Substitutions in a minibinder against an XdhC family protein

The starting design was a 70-residue minibinder that laid three strands against an XdhC family protein from a Chloroflexota bacterium, possibly a single domain of it. Structures and binding effects here were all predicted by computer, not measured.

Target sequence: MNATSIYNEIQSSLKKGERIAIATVVKTVGAAPCGVGTKMVVRADGTTYGSFSGPNIDGRVAHEALQAIQEGRTYVTHFHMDADQGEAVGSCGATLEVFIEILRPEPRLILARPPPG

Starting binder sequence: GIKDLSVNLYELPSEEKGKIYLIFSILFEDEKTGKYYFITKLLELDEKTKLSEKEYYDIAEEIAEKFLSQ

Co-folded model of the target and the binder:
């Protein structure tokens, strides 16, 4: 993953006043198609930058990240890769834990606490 | 060295009882190369952990330095 390229894409979107989602793989279980630290930028118009290198995973992540943009919520979620749902054979049974973070045009230090439970 | 460090810090529930996720989203410049990075690190800590704001920034700086050392 090229951390400098992600930085440039984020800055470009924020300068336009756009709210964006950043999806980051923070843990993997099984033979995942990408490593921890891999990122995707998802914009409100549905366009993306970056890839988790799965045949369907990128679309599933983008879909959930778009919902996160609308809700303004930052959270961790899971994506399970299952070959019987059309996923790539090499990634069958893998699980990605993905951190979905919403960034605003003026980012700053934030302590985000979701409700208990 | 690390320059212009900016940190977004999140505390989220962990799946393990008694634990929290502490997530660092870190923007910084590598002073030696002039390149900018955006990286993310998840730590799982005891939910009773109390750290000062300075300690959080010190951890973030260490994470960035380790990333640069590969």
């Amino acid at each position: 993953m090229n951390a400098t390229s992600i930085y440039n894409e984020i800055q470009s979107s924020l300068k336009k006043g756009e709210r964006i989602a950043i999806a980051t793989v923070v843990k993997t279980v099984g033979a995942a198609p990408c490593g921890v630290g891999t990122k995707m930028v998802v914009r409100a118009d549905g366009t993306t930058y970056g890839s988790f290198s799965g045949p369907n995973i990128d679309g599933r992540v983008a879909h959930e990240a778009l919902q996160a943009i609308q809700e303004g919520r930052t959270y961790v979620t899971h994506f399970h890769m299952d070959a019987d749902q059309g996923e790539a054979v090499g990634s069958c049974g893998a699980t990605l834990e993905v951190f979905i973070e919403i960034l605003r045009p003026e980012p700053r230090l934030i302590l985000a606490r979701p409700p208990p439970g | 060295g690390i320059k212009d460090l900016s940190v977004n810090l999140y505390e989220l529930p962990s799946e393990e009882k008694g634990k929290i996720y502490l997530i660092f989203s870190i923007l910084f410049e590598d002073e030696k190369t002039g390149k900018y990075y955006f990286i993310t690190k998840l730590l799982e800590l005891d939910e009773k952990t109390k750290l000062s704001e300075k300690e959080y920034y010190d951890i973030a700086e260490e994470i960035a330095e380790k990333f640069l050392s590969q």

The binder's Tyr10, Leu12, Ile23 and Thr40 gathered around Phe99 on the target's sheet, while its Leu27, Tyr36 and Phe38 met Tyr7 on a target helix. Each candidate was built on the baseline, the best design so far, and compared with it.

The first candidate, p.Leu9Ala/p.Ile23Leu/p.Phe38Leu, was predicted to bind far more weakly and could not be placed reliably. Binder Leu9 had no steady contact, but Ile23 had touched target Phe99, and Phe38 had nestled among target Tyr7, Ile10, Ile22 and Lys39. Leucine may underfill that site, though no substitution was isolated.

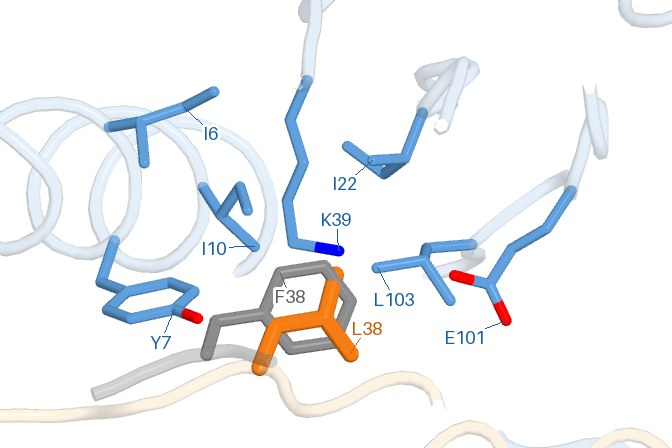
Binder p.Phe38Leu near target Tyr7, Ile10, Ile22 and Lys39, with the old side chain gray, the new one orange and target residues blue. These views use one predicted model apiece and draw its polar contacts as dashes; the text goes by what most predictions agree on, which may be fewer bonds.

With p.Ser6Glu/p.Glu15Asp, the modelled interface deteriorated sharply, leaving the pose uncertain. Binder Ser6 had made no lasting contact, while loop residue Glu15 had hydrogen-bonded to target His78 beside the like-charged Glu97. Aspartate kept that charge with less reach, which may have cost the bond.

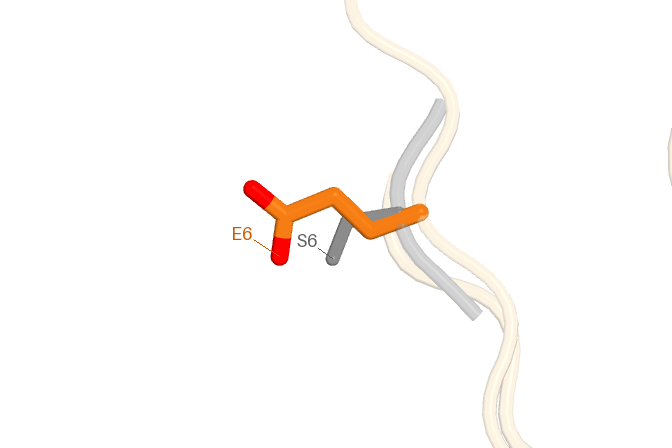
Binder p.Ser6Glu laid onto the earlier pose, with no target residue near enough to draw.

Predicted binding was weaker for p.Tyr10Ala/p.Phe38Thr/p.Leu42Pro, which had no dependable pose. Binder Tyr10 had lain against target Thr74, Phe99 and Glu101, hydrogen-bonding to the last, and Leu42 had touched target Val26. Losing the rings at 10 and 38 could have mattered, as could proline in a strand.

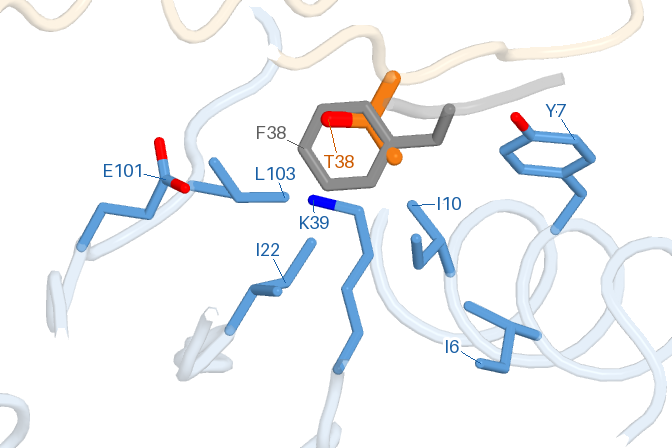
Binder p.Phe38Thr near target Tyr7, Ile10, Ile22 and Lys39.

On its own, p.Thr40Ser made predicted binding much weaker, with no trustworthy placement. In the binder's third strand, Thr40 had rested on target Thr24 and Phe99 and hydrogen-bonded to target Lys39. Serine retains the hydroxyl, so the missing methyl group probably mattered for packing or strand stability.

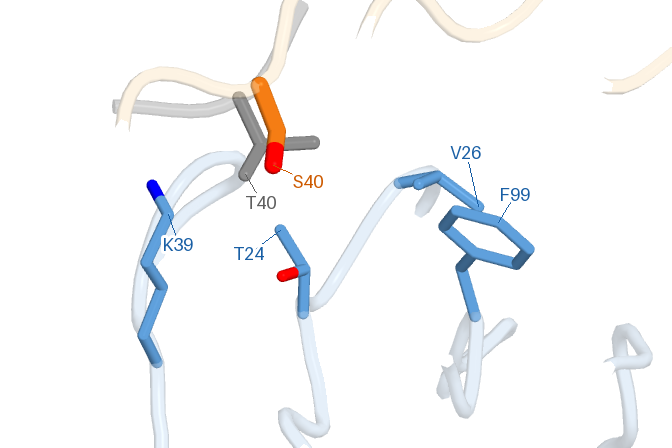
Binder p.Thr40Ser near target Thr24, Val26, Lys39 and Phe99.

The candidate p.Leu27Ala/p.Lys35Asn/p.Thr40Met was predicted to bind much more weakly, and its position was unresolved. Binder Leu27 had covered target Tyr7, whereas Lys35 only grazed target Thr4. Alanine may have left Tyr7 exposed, or the long methionine may have crowded Thr40's site.

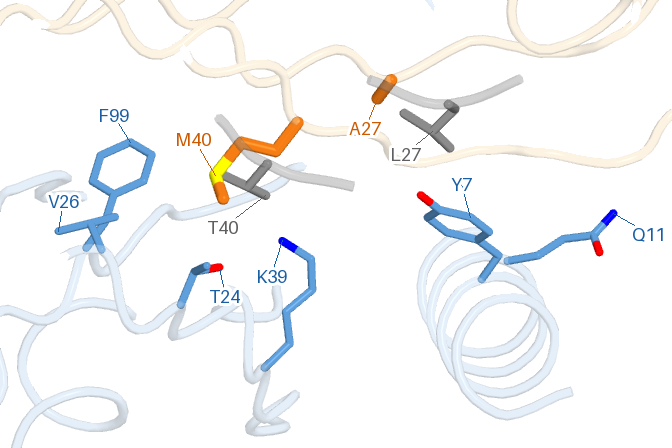
Binder p.Thr40Met and p.Leu27Ala near target Tyr7, Thr24, Lys39 and Phe99.

With p.Glu15Arg, the modelled interface improved. This binder loop position gave up its hydrogen bond to target His78 and formed a salt bridge with target Glu97, apparently turning repulsion into attraction. The candidate became the baseline.

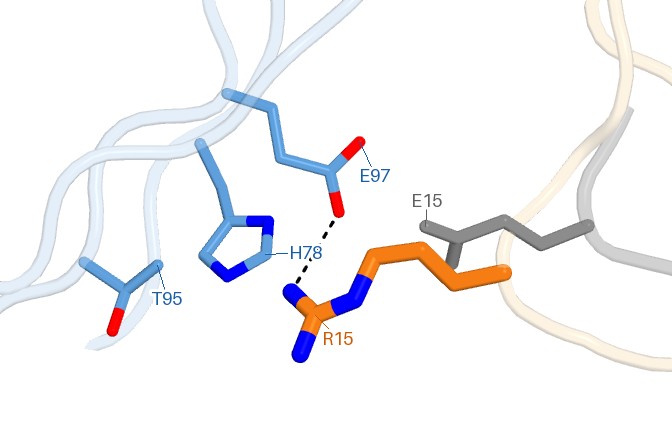
Binder p.Glu15Arg near target His78, Thr95 and Glu97.

Predicted binding was essentially unchanged by p.Asn8Asp/p.Ile39Val, so the baseline stayed. Both binder strand residues had only brushed the target. Asp8 put a negative charge near target Glu101 without evident net cost, and Val39 still grazed target Lys39.

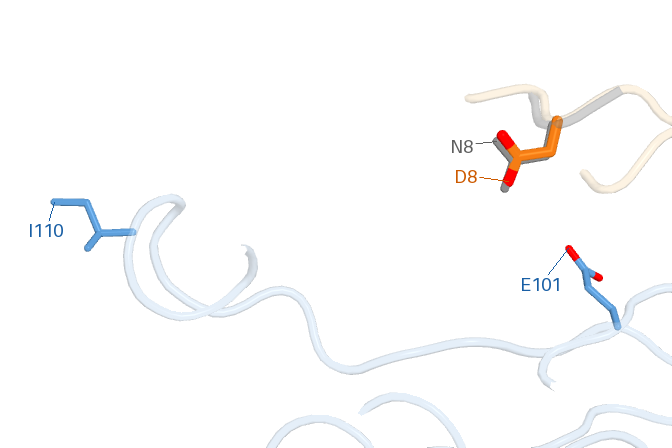
Binder p.Asn8Asp near target Glu101 and Ile110.

For p.Arg15Ala/p.Ser25Phe/p.Glu44Arg, predicted binding was far weaker and no reliable pose emerged. The binder lost the side chains that paired Arg15 with target Glu97, Ser25 with target Glu101 and Glu44 with target Lys27. Phenylalanine's bulk or arginine facing lysine could have added to the damage.

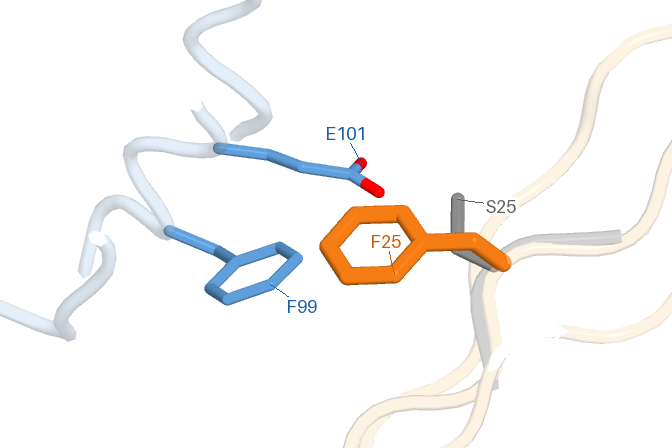
Binder p.Ser25Phe laid onto the earlier pose, near target Phe99 and Glu101.

The modelled interface deteriorated greatly with p.Tyr10Ala/p.Tyr36Thr/p.Tyr37Leu, and the pose was doubtful. Binder Tyr36 had touched target Tyr7 and made a backbone hydrogen bond to target Thr4, while Tyr37 had touched target Ala3. Both candidates lacking Tyr10 fared poorly, although each carried other substitutions.

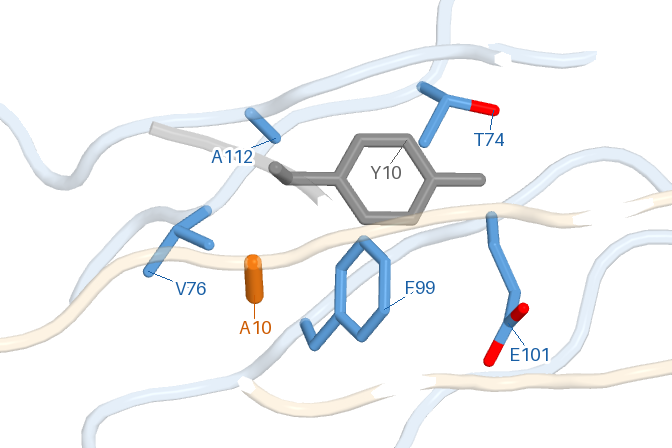
Binder p.Tyr10Ala near target Thr74, Val76, Phe99 and Glu101.

Next, p.Leu5Tyr/p.Ile23Met was predicted to bind more weakly. Binder Tyr5, in a loop, reached target Pro114, and Met23 added target Val26 to its Phe99 contact. However, binder Leu12 left target Tyr75, and Arg15 traded its salt bridge for packing on target His78. The larger side chains may have shifted the fit.

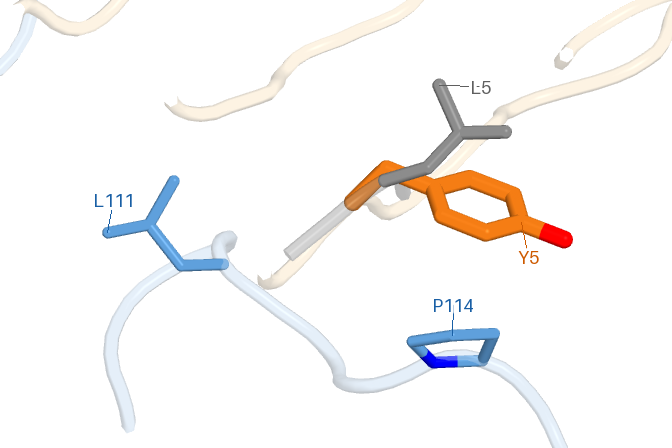
Binder p.Leu5Tyr near target Leu111 and Pro114.

Predicted binding also weakened with p.Ile39Pro/p.Glu44Gln/p.Phe67Leu. Neutral Gln44 lost the binder's salt bridge to target Lys27, helix residue Leu67 lost target Ala3, and Pro39 made no steady contact. A new backbone hydrogen bond between binder Phe38 and target Lys39 apparently did not compensate.

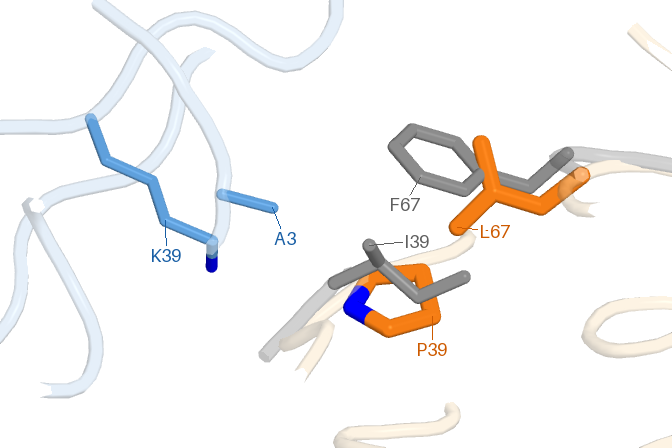
Binder p.Phe67Leu and p.Ile39Pro near target Ala3 and Lys39.

The candidate p.Tyr36Arg/p.Glu44Asp/p.Glu53Asp left predicted binding about level and was not kept. Binder Arg36 preserved the contacts with target Thr4 and Tyr7, and Asp44 still paired with target Lys27, suggesting that either acid would serve. Binder Tyr37 gained target Thr4, while helix position 53 stayed uninvolved.

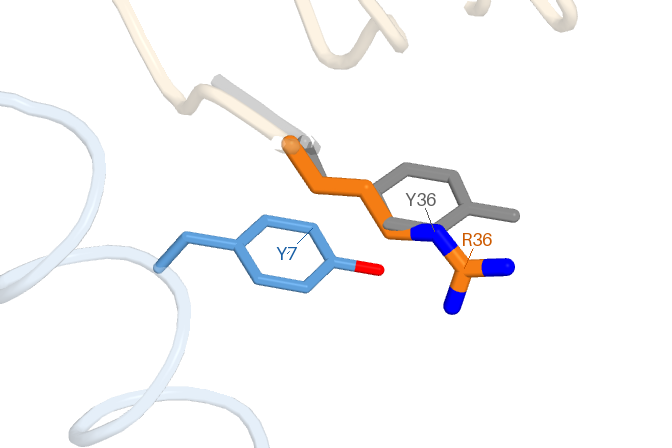
Binder p.Tyr36Arg near target Tyr7.

Predicted binding was stronger with p.Ser6Lys/p.Leu27Met, which became the baseline. In the binder's first strand, Lys6 settled against target Ile110, which serine had barely reached. Met27 kept target Tyr7, and binder Tyr37 gained target Thr4. Longer, flexible side chains may have fitted better, but their shares could not be separated.

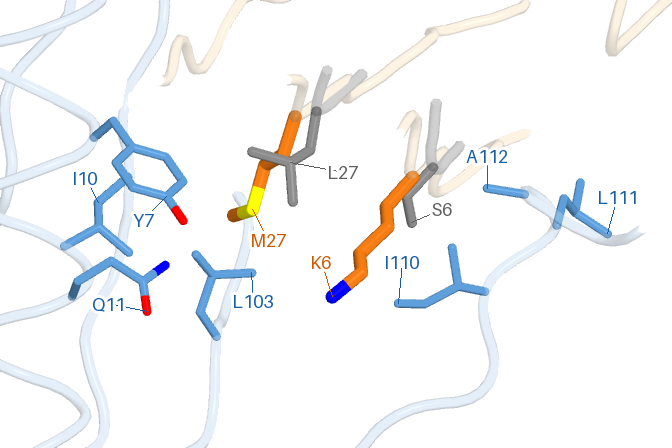
Binder p.Leu27Met and p.Ser6Lys near target Tyr7, Ile10, Ile110 and Leu111.

The modelled interface held steady with p.Tyr36His/p.Thr40Val/p.Glu53Asp, and the baseline remained. Binder His36 retained tyrosine's contacts, Asp53 made none, and Arg15 gained a hydrogen bond to target His78. Val40 packed against target Thr24, Lys39 and Phe99 without threonine's hydrogen bond. Set beside serine and methionine, this suggested that a compact, branched shape mattered more than the hydroxyl.

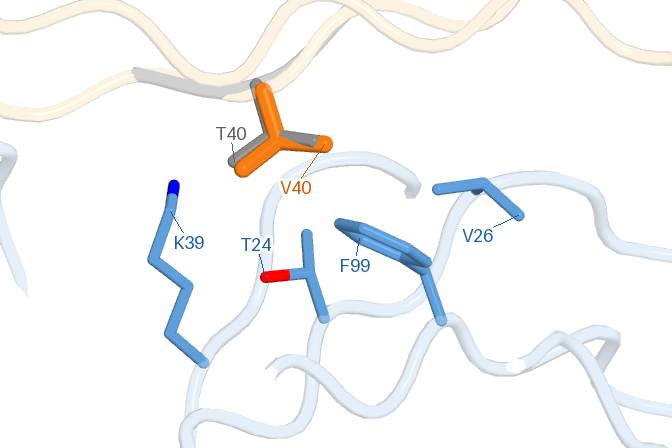
Binder p.Thr40Val near target Thr24, Val26, Lys39 and Phe99.

Alone, p.Tyr36His made little difference to predicted binding and was not adopted. The smaller binder ring still lay on target Tyr7, although the backbone hydrogen bond to target Thr4 was absent.

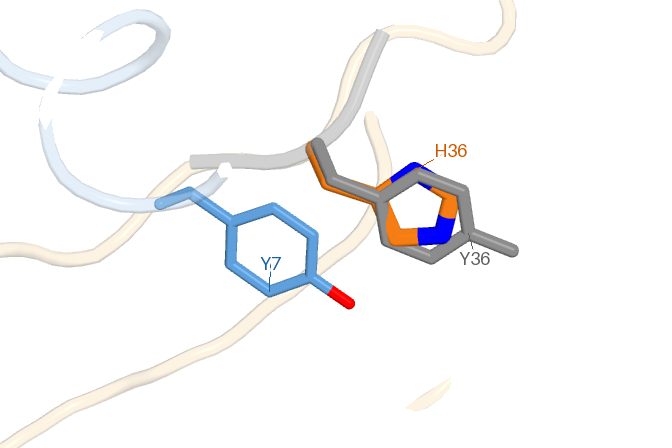
Binder p.Tyr36His near target Tyr7.

The candidate p.Tyr36His/p.Leu42Ala/p.Glu61Lys was predicted to bind far more tightly and became the baseline. Binder His36 held target Thr4 and Tyr7, Ala42 still touched target Val26, and helix position 61 remained without steady contact. Binder Glu16 gained a salt bridge to target Lys27, Leu12 reached target Val76, and Tyr21 reached target Val26. Packing was lost between binder Lys6 and target Ile110, and between binder Tyr21 and target Glu97.

Since His36 alone had been neutral, the gain probably involved Ala42, Lys61 or the combination. A smaller residue at 42 may have let the strands settle closer, but the contacts did not explain any role for Lys61.

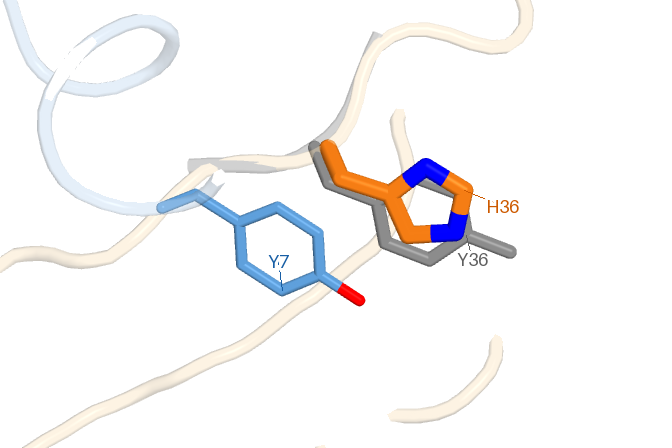
Binder p.Tyr36His near target Tyr7.

The best design overall was therefore p.Ser6Lys/p.Glu15Arg/p.Leu27Met/p.Tyr36His/p.Leu42Ala/p.Glu61Lys, predicted to bind far more tightly than the start, with a confidently modelled interface.

Final binder sequence: GIKDLKVNLYELPSREKGKIYLIFSIMFEDEKTGKHYFITKALELDEKTKLSEKEYYDIAKEIAEKFLSQ

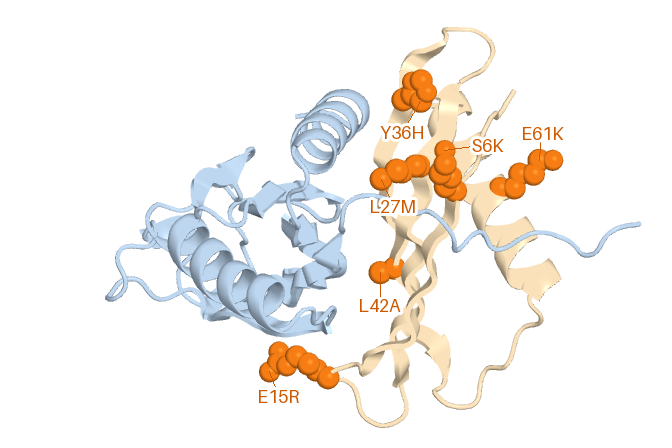
The final complex, with the target pale blue, the binder pale orange and side chains differing from the start as orange spheres.

The predictions favored a hydrophobic core covering the target's Phe99 and Tyr7. Around Phe99, the binder kept Tyr10, Leu12, Ile23 and a compact branched residue at 40, threonine or valine. Around Tyr7, it used Phe38 and leucine or methionine at 27, while position 36 accepted tyrosine, histidine or arginine. Alanine sufficed at 42, against target Val26.

At the polar edges, the models favored hydrogen-bond donors at binder positions 10 and 25 facing target Glu101, and acids at 16 and 44 facing target Lys27. They preferred arginine at 15 near target Glu97, though the final model showed packing there rather than a salt bridge. The clearest thing to avoid was serine at 40. Less certainly, because these came in combinations, the predictions disfavored removing the rings at 10 or 38, putting proline in the third strand, enlarging 23 or 25, and losing the negative charge at 44.